Designing a nanobody against an Ignavibacteriota DUF5659 protein

The starting design is a nanobody that lays its CDR3 loop across a DUF5659 domain-containing protein from Ignavibacteriota, with support from CDR1, CDR2 and the framework.

Target sequence: MYKTKDFYLTAVLVLQGYKIKEHINENNKSVFYFEDSEGLRALVQDYFYDKVRVSPHQFQTSIKTVKALMYN

Starting design: QVQLQESGGGLVQAGGSLRLSCAASGNIDNILDTGWYRQAPGKEREFVASIDSDGEIDYADSVKGRFTISRDNAKNTVYLQMNSLKPEDTAVYYCAVIRLVPGGGFEVDGYWGQGTQVTVSS

Structure prediction before any mutation:
């Protein structure tokens, strides 16, 4: 499992079709879990190197998806 | 820490109106989203409405045209104006926020209010 606390990285992963497998609270902070893969790891690297480009509307939709999960 | 205090619930006849308030206090500078959720007995909690830090608003289909979410930044309060109420709107209504945790890591946390009962009689 790949995990991250980065809300915006999570939204980018969701935008690209990766599914959040689990959401938990650690010390009152959200942690998001994904099934690990080579494709996921490549996207995470691209994110941290500022190589990701996204449609603004698609990004807004993925942000809503992550927020909805936090409320569940 | 964030504290949320809901108010404005009560008993109302079908066709009536209520306004719910959600007052936020504590470390509230980085709120990304405030939402209203409701839970009827024996049912799962469901989304009602939300307003984010940029003022973007979303509604559940079941309440569009009847409910209006708004925010008063001076009072750190989010409102839910509920018009044309139906017995199906009977539920405990919860306010919730998502906040960016200070520190620059883009971590988030969430907070819930205690809930306020809305009962719509026929």
């Amino acid at each position: 499992m790949y995990k991250t606390k980065d809300f915006y990285l999570t939204a980018v992963l969701v935008l690209q079709g990766y599914k959040i497998k689990e959401h938990i609270n650690e010390n009152n902070k959200s942690v998001f879990y994904f099934e690990d893969s080579e494709g996921l790891r490549a996207l995470v690297q691209d994110y941290f190197y500022d190589k990701v480009r996204v449609s603004p509307h698609q990004f807004q939709t993925s942000i809503k998806t992550v927020k909805a999960l936090m409320y569940n | 820490q964030v504290q949320l205090q809901e108010s404005g619930g009560g008993l109302v006849q079908a066709g009536g109106s209520l306004r719910l308030s959600c007052a936020a206090s504590g470390n509230i500078d980085n709120i990304l989203d405030t939402g209203w959720y409701r839970q009827a007995p024996g049912k799962e909690r469901e989304f009602v409405a939300s307003i984010d830090s940029d003022g973007e608003i979303d509604y559940a289909d079941s309440v569009k045209g009847r409910f209006t979410i708004s925010r008063d930044n001076a009072k750190n309060t989010v409102y839910l104006q509920m018009n044309s109420l139906k017995p199906e709107d009977t539920a405990v209504y919860y306010c919730a926020v998502i906040r960016l945790v200070p520190g620059g890591g883009f971590e988030v946390d969430g907070y819930w209010g205690q809930g306020t009962q809305v009962t719509v009689s026929s």

Numbering is sequential along each chain rather than by an antibody scheme, and residues belong to the binder unless marked as the target's. Ile98 rests against target Lys67, Met70 and Tyr71, a helical patch whose tyrosine also meets Tyr37, Ala96 and Trp112. Phe106 and Val108 form backbone hydrogen bonds with target Phe7 and Ser30, while Asp33, Asp58 and Glu107 pair with target lysines.

All structures and binding effects here come from computer prediction, not laboratory measurement. Each round modifies the baseline, the best design so far.

1. Is binding diminished by Thr34 to Ala with Glu107 to Leu? Prediction: yes, greatly. Thr34 in CDR1 only grazes target Tyr71, but Glu107 in CDR3 lies against target Lys5 and Lys29 and forms a salt bridge with the latter. Leucine cannot supply that charge, a plausible cost, though the variant has no reliable placement and either substitution could be responsible. The baseline stays.

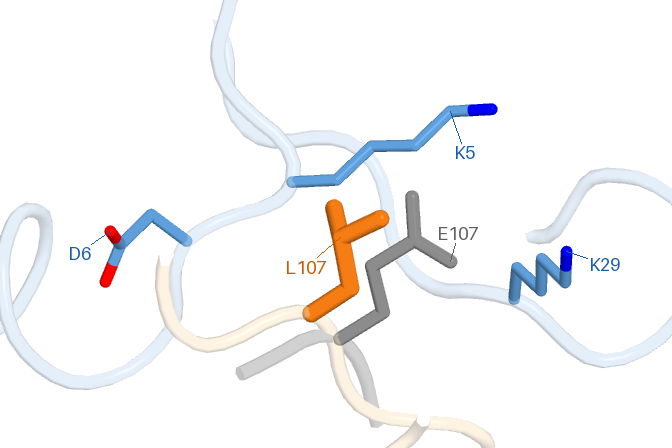
Glu107 to Leu beside target Lys5, Asp6 and Lys29, with the old side chain gray, the new one orange and target residues blue. These views use one predicted model apiece and draw its polar contacts as dashes; the discussion ignores those that don't recur across predictions.

2. What is the binding outcome of Val101 to Asn with Gly105 to Ser, both in CDR3? Prediction: a reduction. In the baseline, Val101 leans on target Lys29 and Gly105 brushes target Asp6. Polar asparagine may suit the lysine's hydrocarbon stem less well, but the variant's position is too uncertain to tell. Neither is kept.

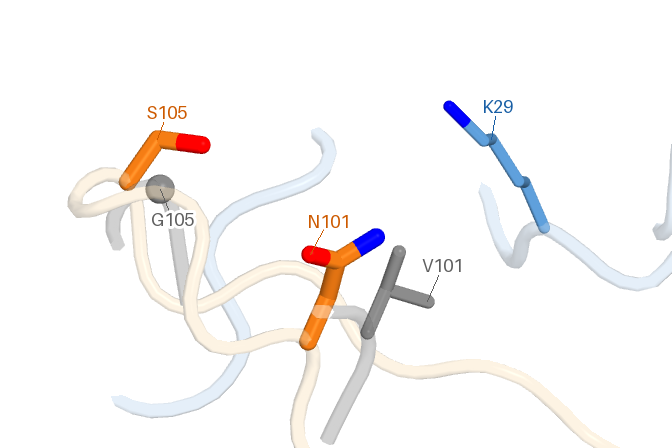
Val101 to Asn and Gly105 to Ser, with target Lys29.

3. Do Leu32 to Asn, Thr34 to Ile and Asp52 to Asn make a gain, a loss or a neutral change? Prediction: a large loss. Leu32 in CDR1 contacts target Phe7, while Thr34 and CDR2's Asp52 lie at the fringes of target Tyr71 and Lys67, respectively. The set removes both a hydrophobic contact and a negative charge near a lysine. No dependable complex emerges to show which matters, and all are dropped.

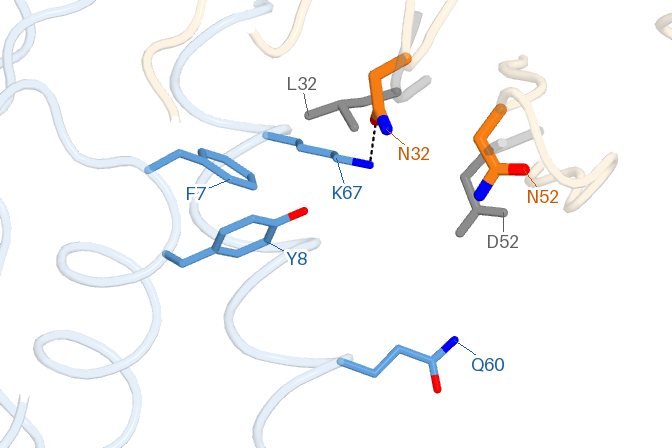
Leu32 to Asn and Asp52 to Asn near target Phe7, Tyr8, Gln60 and Lys67.

4. Can a variant with Asp52 to Thr, Ile98 to Phe and Asp109 to Pro out-bind the baseline? Prediction: no, it falls far short. Asp52 skims target Lys67, Ile98 sits on the helical patch and Asp109 touches target Asn28. A phenyl ring might crowd the patch, and proline might distort CDR3, but without a trustworthy placement these remain guesses. The baseline holds.

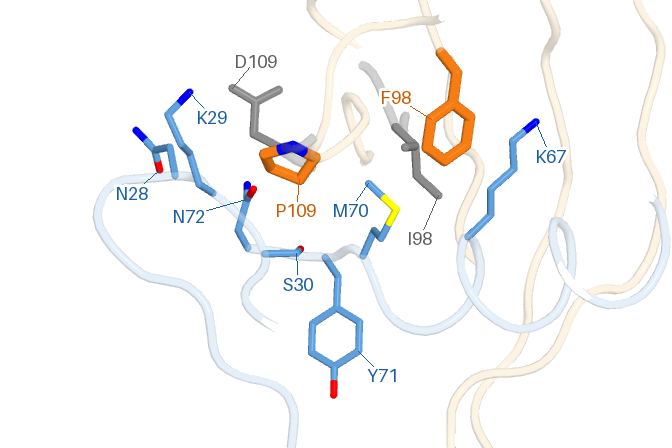
Ile98 to Phe and Asp109 to Pro, with target Asn28, Lys67, Met70 and Tyr71.

5. Does Leu100 to Val diminish binding? Prediction: yes, sharply. Leu100 has no persistent target contact here, yet the variant fails to settle convincingly on the target. Contacts do not explain this; perhaps valine, branched close to the backbone, changes the shape of CDR3. Leucine stays.

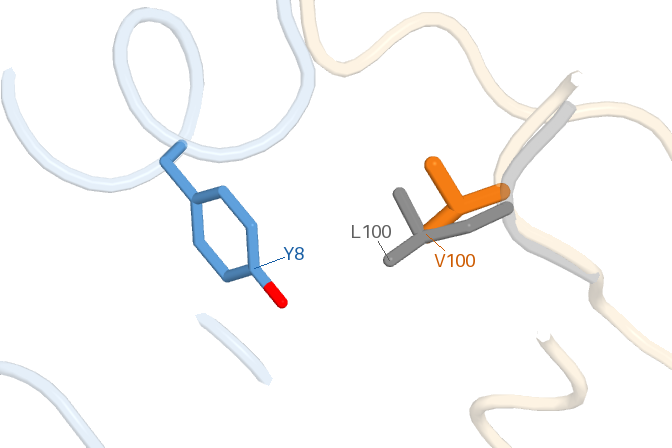
Leu100 to Val near target Tyr8.

6. What happens to binding with Ala96 to Gly? Prediction: no meaningful shift. Alanine at the base of CDR3 touches target Tyr71, whereas glycine offers it a backbone hydrogen bond. Asp52 also gains a salt bridge to target Lys67. The new interactions may simply offset the missing methyl group, and the substitution is not adopted.

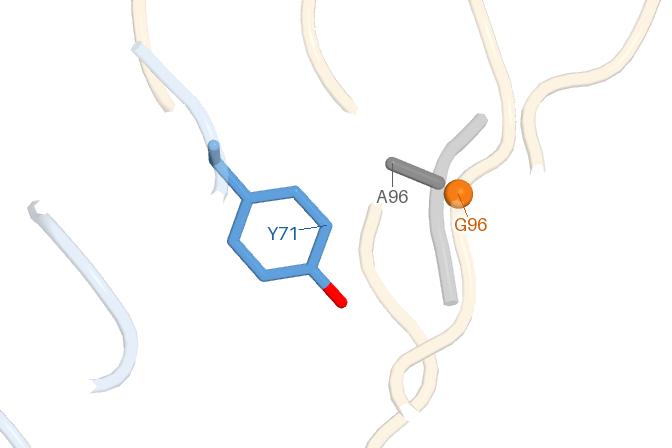
Ala96 to Gly beside target Tyr71.

7. Is Asp109 to Glu with Gly110 to Leu a gain, a loss or neutral? Prediction: a gain. Glu109 keeps the contact with target Asn28 and reaches target Lys29. Where glycine barely meets Asn28, Leu110 nestles against target Asn25, Met70 and Tyr71, and its backbone hydrogen-bonds to both asparagines. Val108 also reaches target Phe32, although Val101 loses target Lys29 and Tyr111 loses its hydrogen bond to Asn28. Filling space beside the helical patch probably helps, but the pair shares the credit and enters the baseline.

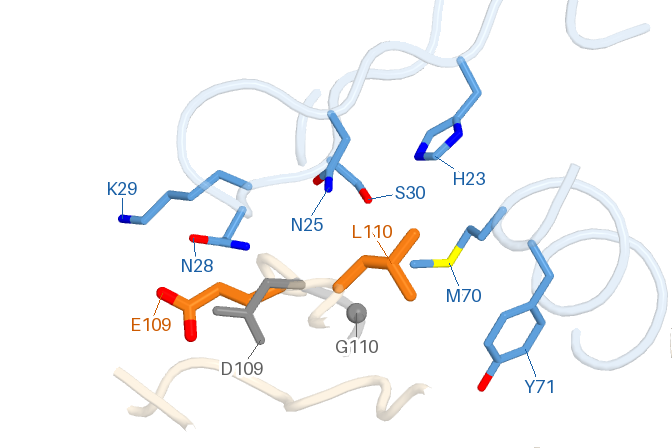
Asp109 to Glu and Gly110 to Leu among target Asn25, Asn28, Lys29, Met70 and Tyr71.

8. Can Ile98 to Met with Phe106 to Lys outdo the baseline? Prediction: no, it falls well below. Met98 keeps isoleucine's contacts and adds target Phe7. Lys106 retains its contact with target Asp6 and backbone bond to Phe7, but loses target Tyr8. Val108 also leaves target Phe32, and Leu110 loses a hydrogen bond to target Asn28. Replacing an aromatic ring with a positive charge on this lysine-rich face may be costly, though the methionine could contribute. Both are discarded.

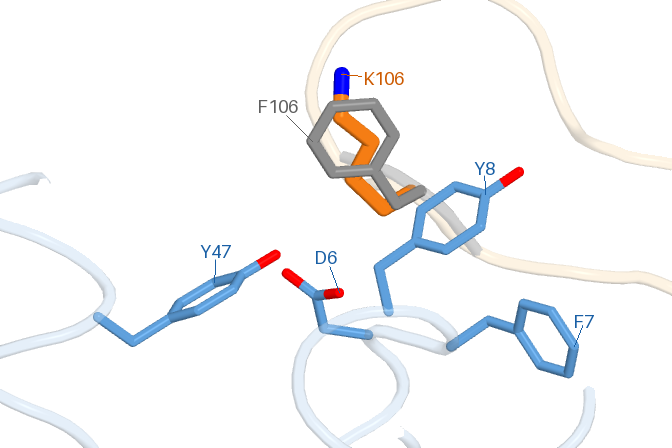
Phe106 to Lys beside target Asp6, Phe7 and Tyr8.

9. Is binding weakened by Asp33 to Glu, Gly105 to Val and Val108 to Ala? Prediction: no, it is enhanced. Glu33 preserves the salt bridge to target Lys67 and hydrogen bond to target Tyr71. Val105 rests on target Asp6, which glycine only brushes. Ala108 gives up target Phe7 and Phe32 but keeps target Met70 and the backbone bond to target Ser30. Elsewhere, Leu100 gains target Phe7 and Tyr8, and Asp52 pairs with Lys67, while Phe106 loses Asp6 and Glu109 stops packing against target Lys29. The loop may be settling into a better fit. All three are carried forward.

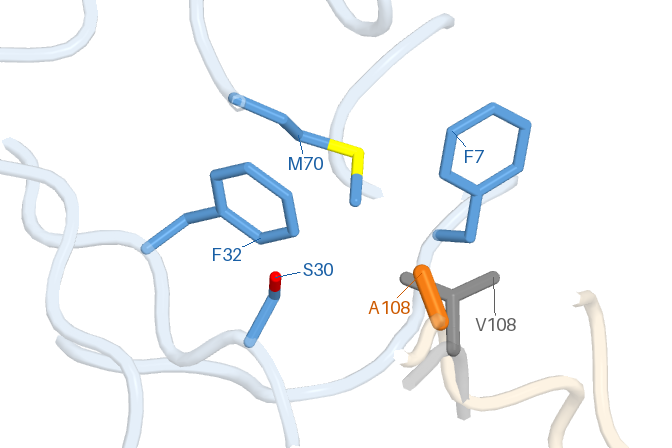
Val108 to Ala, with target Phe7, Ser30, Phe32 and Met70.

10. How does binding fare with Leu110 to Phe and Tyr111 to Asp? Prediction: a large reduction. Phe110 still touches target Met70 and Tyr71, but loses target Asn25 and the backbone bonds to target Asn28. Asp111 replaces tyrosine's packing on Asn28 with a hydrogen bond. Glu109's salt bridge to target Lys29 also goes, as does a hydrogen bond from Arg45 to the Tyr71 backbone. The bulkier ring may push the loop out of alignment. Neither substitution is kept.

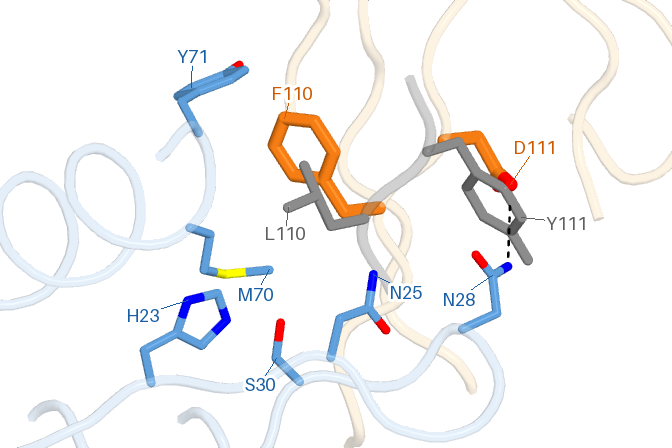
Leu110 to Phe and Tyr111 to Asp near target Asn25, Asn28, Met70 and Tyr71.

11. Should Leu100 to Tyr with Leu110 to Phe count as a gain, a loss or neutral? Prediction: a heavy loss. The baseline's Leu100 lies against target Phe7 and Tyr8, and Leu110 between target Asn25 and Met70. Aromatic rings may fit these sites poorly, but no credible arrangement emerges to check. Phe110 is common to this loss and the previous one, which is suggestive without isolating it. Both leucines remain.

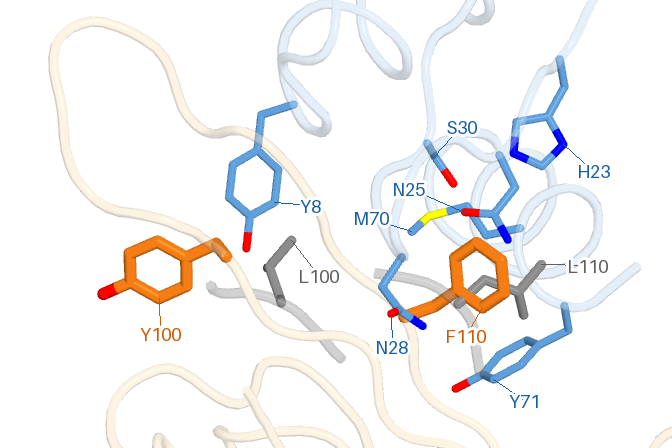
Leu100 to Tyr and Leu110 to Phe, with target Tyr8, Asn25, Met70 and Tyr71.

12. Can the Phe106 to Trp variant out-bind the baseline? Prediction: no, it roughly ties. Tryptophan keeps both the packing on target Tyr8 and the backbone bond to target Phe7, and Glu109 regains packing on target Lys29. The site seems to accept a larger aromatic group without rewarding it, so phenylalanine stays.

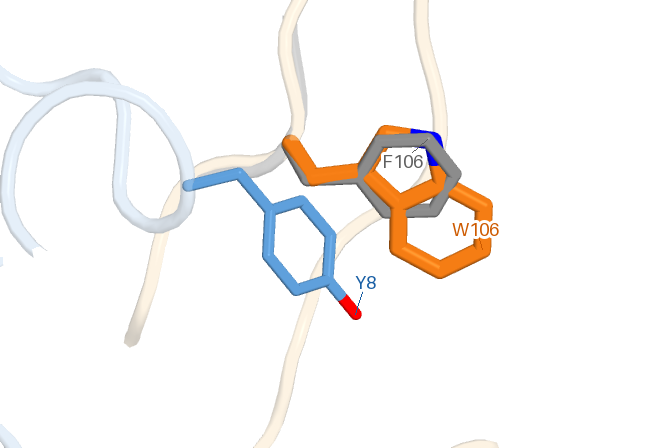
Phe106 to Trp beside target Tyr8.

13. Does binding decline with Leu110 to Ala and Tyr111 to Leu? Prediction: yes, steeply. Ala110 loses leucine's packing and backbone bonds, barely reaching target Asn28 and Met70. Leu111 lacks tyrosine's steady contact with Asn28. Leu32 also slips off target Lys67, and Glu109 loses its salt bridge to target Lys29. The smaller side chains probably leave this end of CDR3 poorly anchored. The baseline is unchanged.

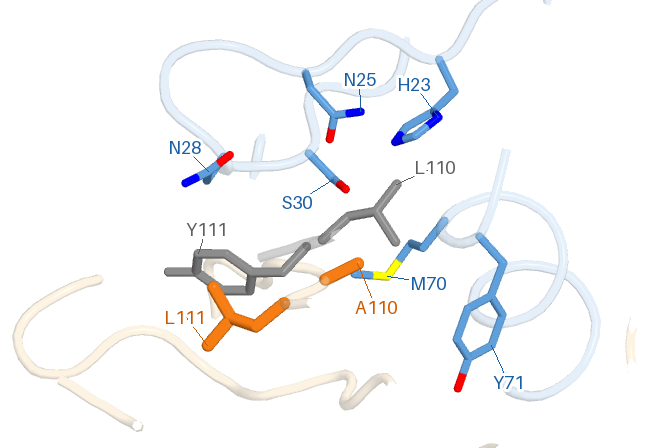
Leu110 to Ala and Tyr111 to Leu near target Asn25, Asn28, Met70 and Tyr71.

14. What does Leu32 to Glu do to binding? Prediction: an improvement. Leucine touches target Phe7 and Lys67; glutamate gives up Phe7 but stays against Lys67 and forms a salt bridge with it. Glu109 also regains packing on target Lys29. The charge pair appears to outweigh the hydrophobic contact, compensation that the neutral asparagine of round 3 cannot offer. Glu32 joins the baseline.

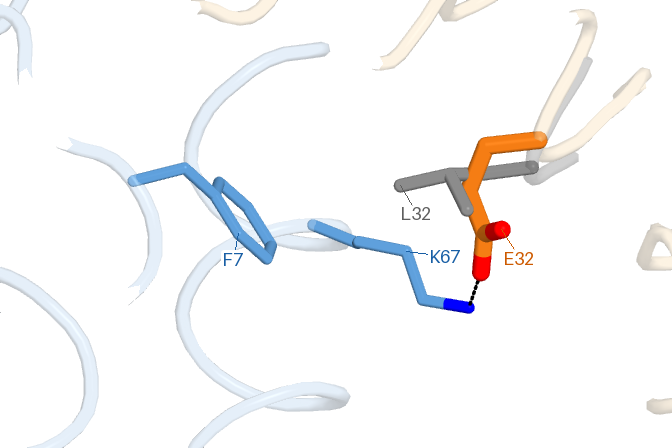
Leu32 to Glu, with target Phe7 and Lys67.

15. Is Glu56 to Arg with Leu110 to Val a gain, a loss or neutral? Prediction: a loss. Glu56 in CDR2 forms a salt bridge with target Lys64, whereas arginine merely skims target Gln60. Val110 keeps the backbone bonds to target Asn28 and contact with target Met70, but misses target Asn25 and Tyr71. Leu100 also loses target Tyr8. Charge reversal and shorter reach are both plausible causes, and neither substitution is kept.

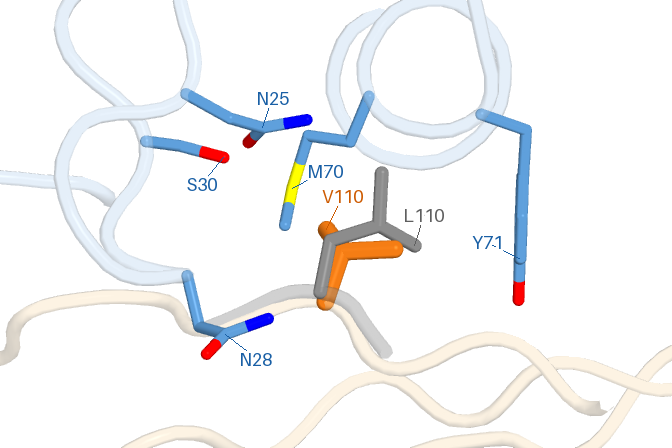
Leu110 to Val among target Asn25, Asn28, Met70 and Tyr71.

16. Can Gly35 to Val with Gly104 to Pro beat the baseline? Prediction: yes, it can. Val35 in CDR1 packs against target Tyr71, which glycine scarcely reaches. Position 104 has no lasting target contact before or after, and Glu109 loses its packing on target Lys29. Valine may complete the tyrosine's surroundings while proline stiffens CDR3, though their effects are not separated. Both are kept.

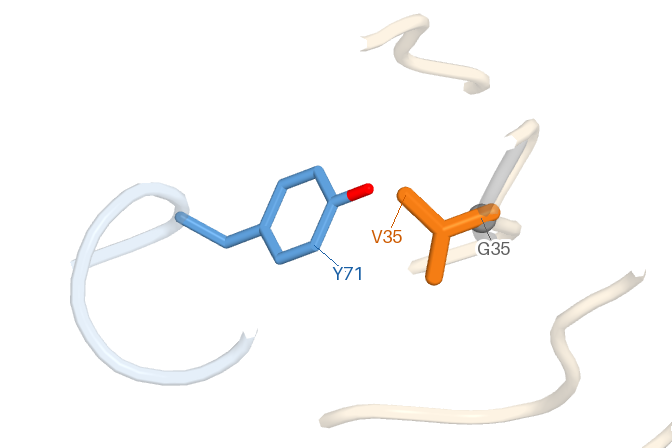
Gly35 to Val beside target Tyr71.

The best design overall combines the substitutions of rounds 7, 9, 14 and 16. It has a confidently modelled interface and is predicted to bind far better than the starting design.

Final design: QVQLQESGGGLVQAGGSLRLSCAASGNIDNIEETVWYRQAPGKEREFVASIDSDGEIDYADSVKGRFTISRDNAKNTVYLQMNSLKPEDTAVYYCAVIRLVPGPVFEAELYWGQGTQVTVSS

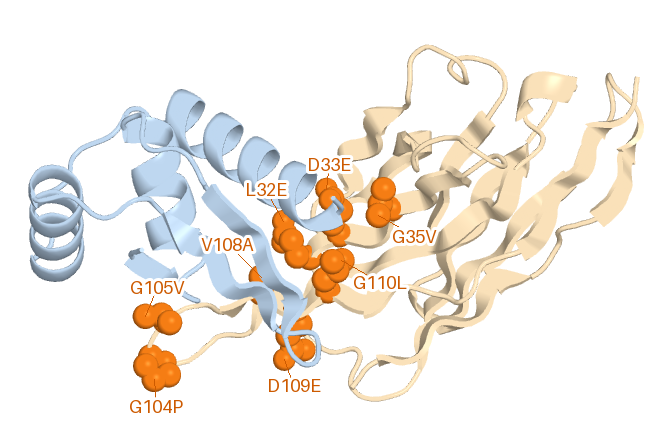
The final complex, with the target pale blue, the binder pale orange and side chains that differ from the start as orange spheres.

What does this target want from a binder? The predictions favor hydrophobic enclosure of target Tyr71 by Val35, Tyr37, Ala96, Ile98, Leu110 and Trp112, with Ile98 and Leu110 also covering target Met70. At position 110, a medium-sized aliphatic side chain seems to fit best. They favor leucine at 100 beside target Phe7, an aromatic ring at 106 against target Tyr8, and tyrosine at 111 against target Asn28. Backbone hydrogen bonds from positions 106, 108 and 110 hold CDR3 in place, and alanine suffices at 108.

Around this core, the predictions favor acidic side chains facing the target's lysines: Glu32 and Glu33 at Lys67, Glu56 at Lys64, Glu107 near Lys5, and Glu109 at Lys29. They argue against removing those charges, putting positive ones at 56 or 106, or replacing the leucines at 100 and 110 with shorter or aromatic residues. Most of these cautions come from combined substitutions, so they are less certain for any one position.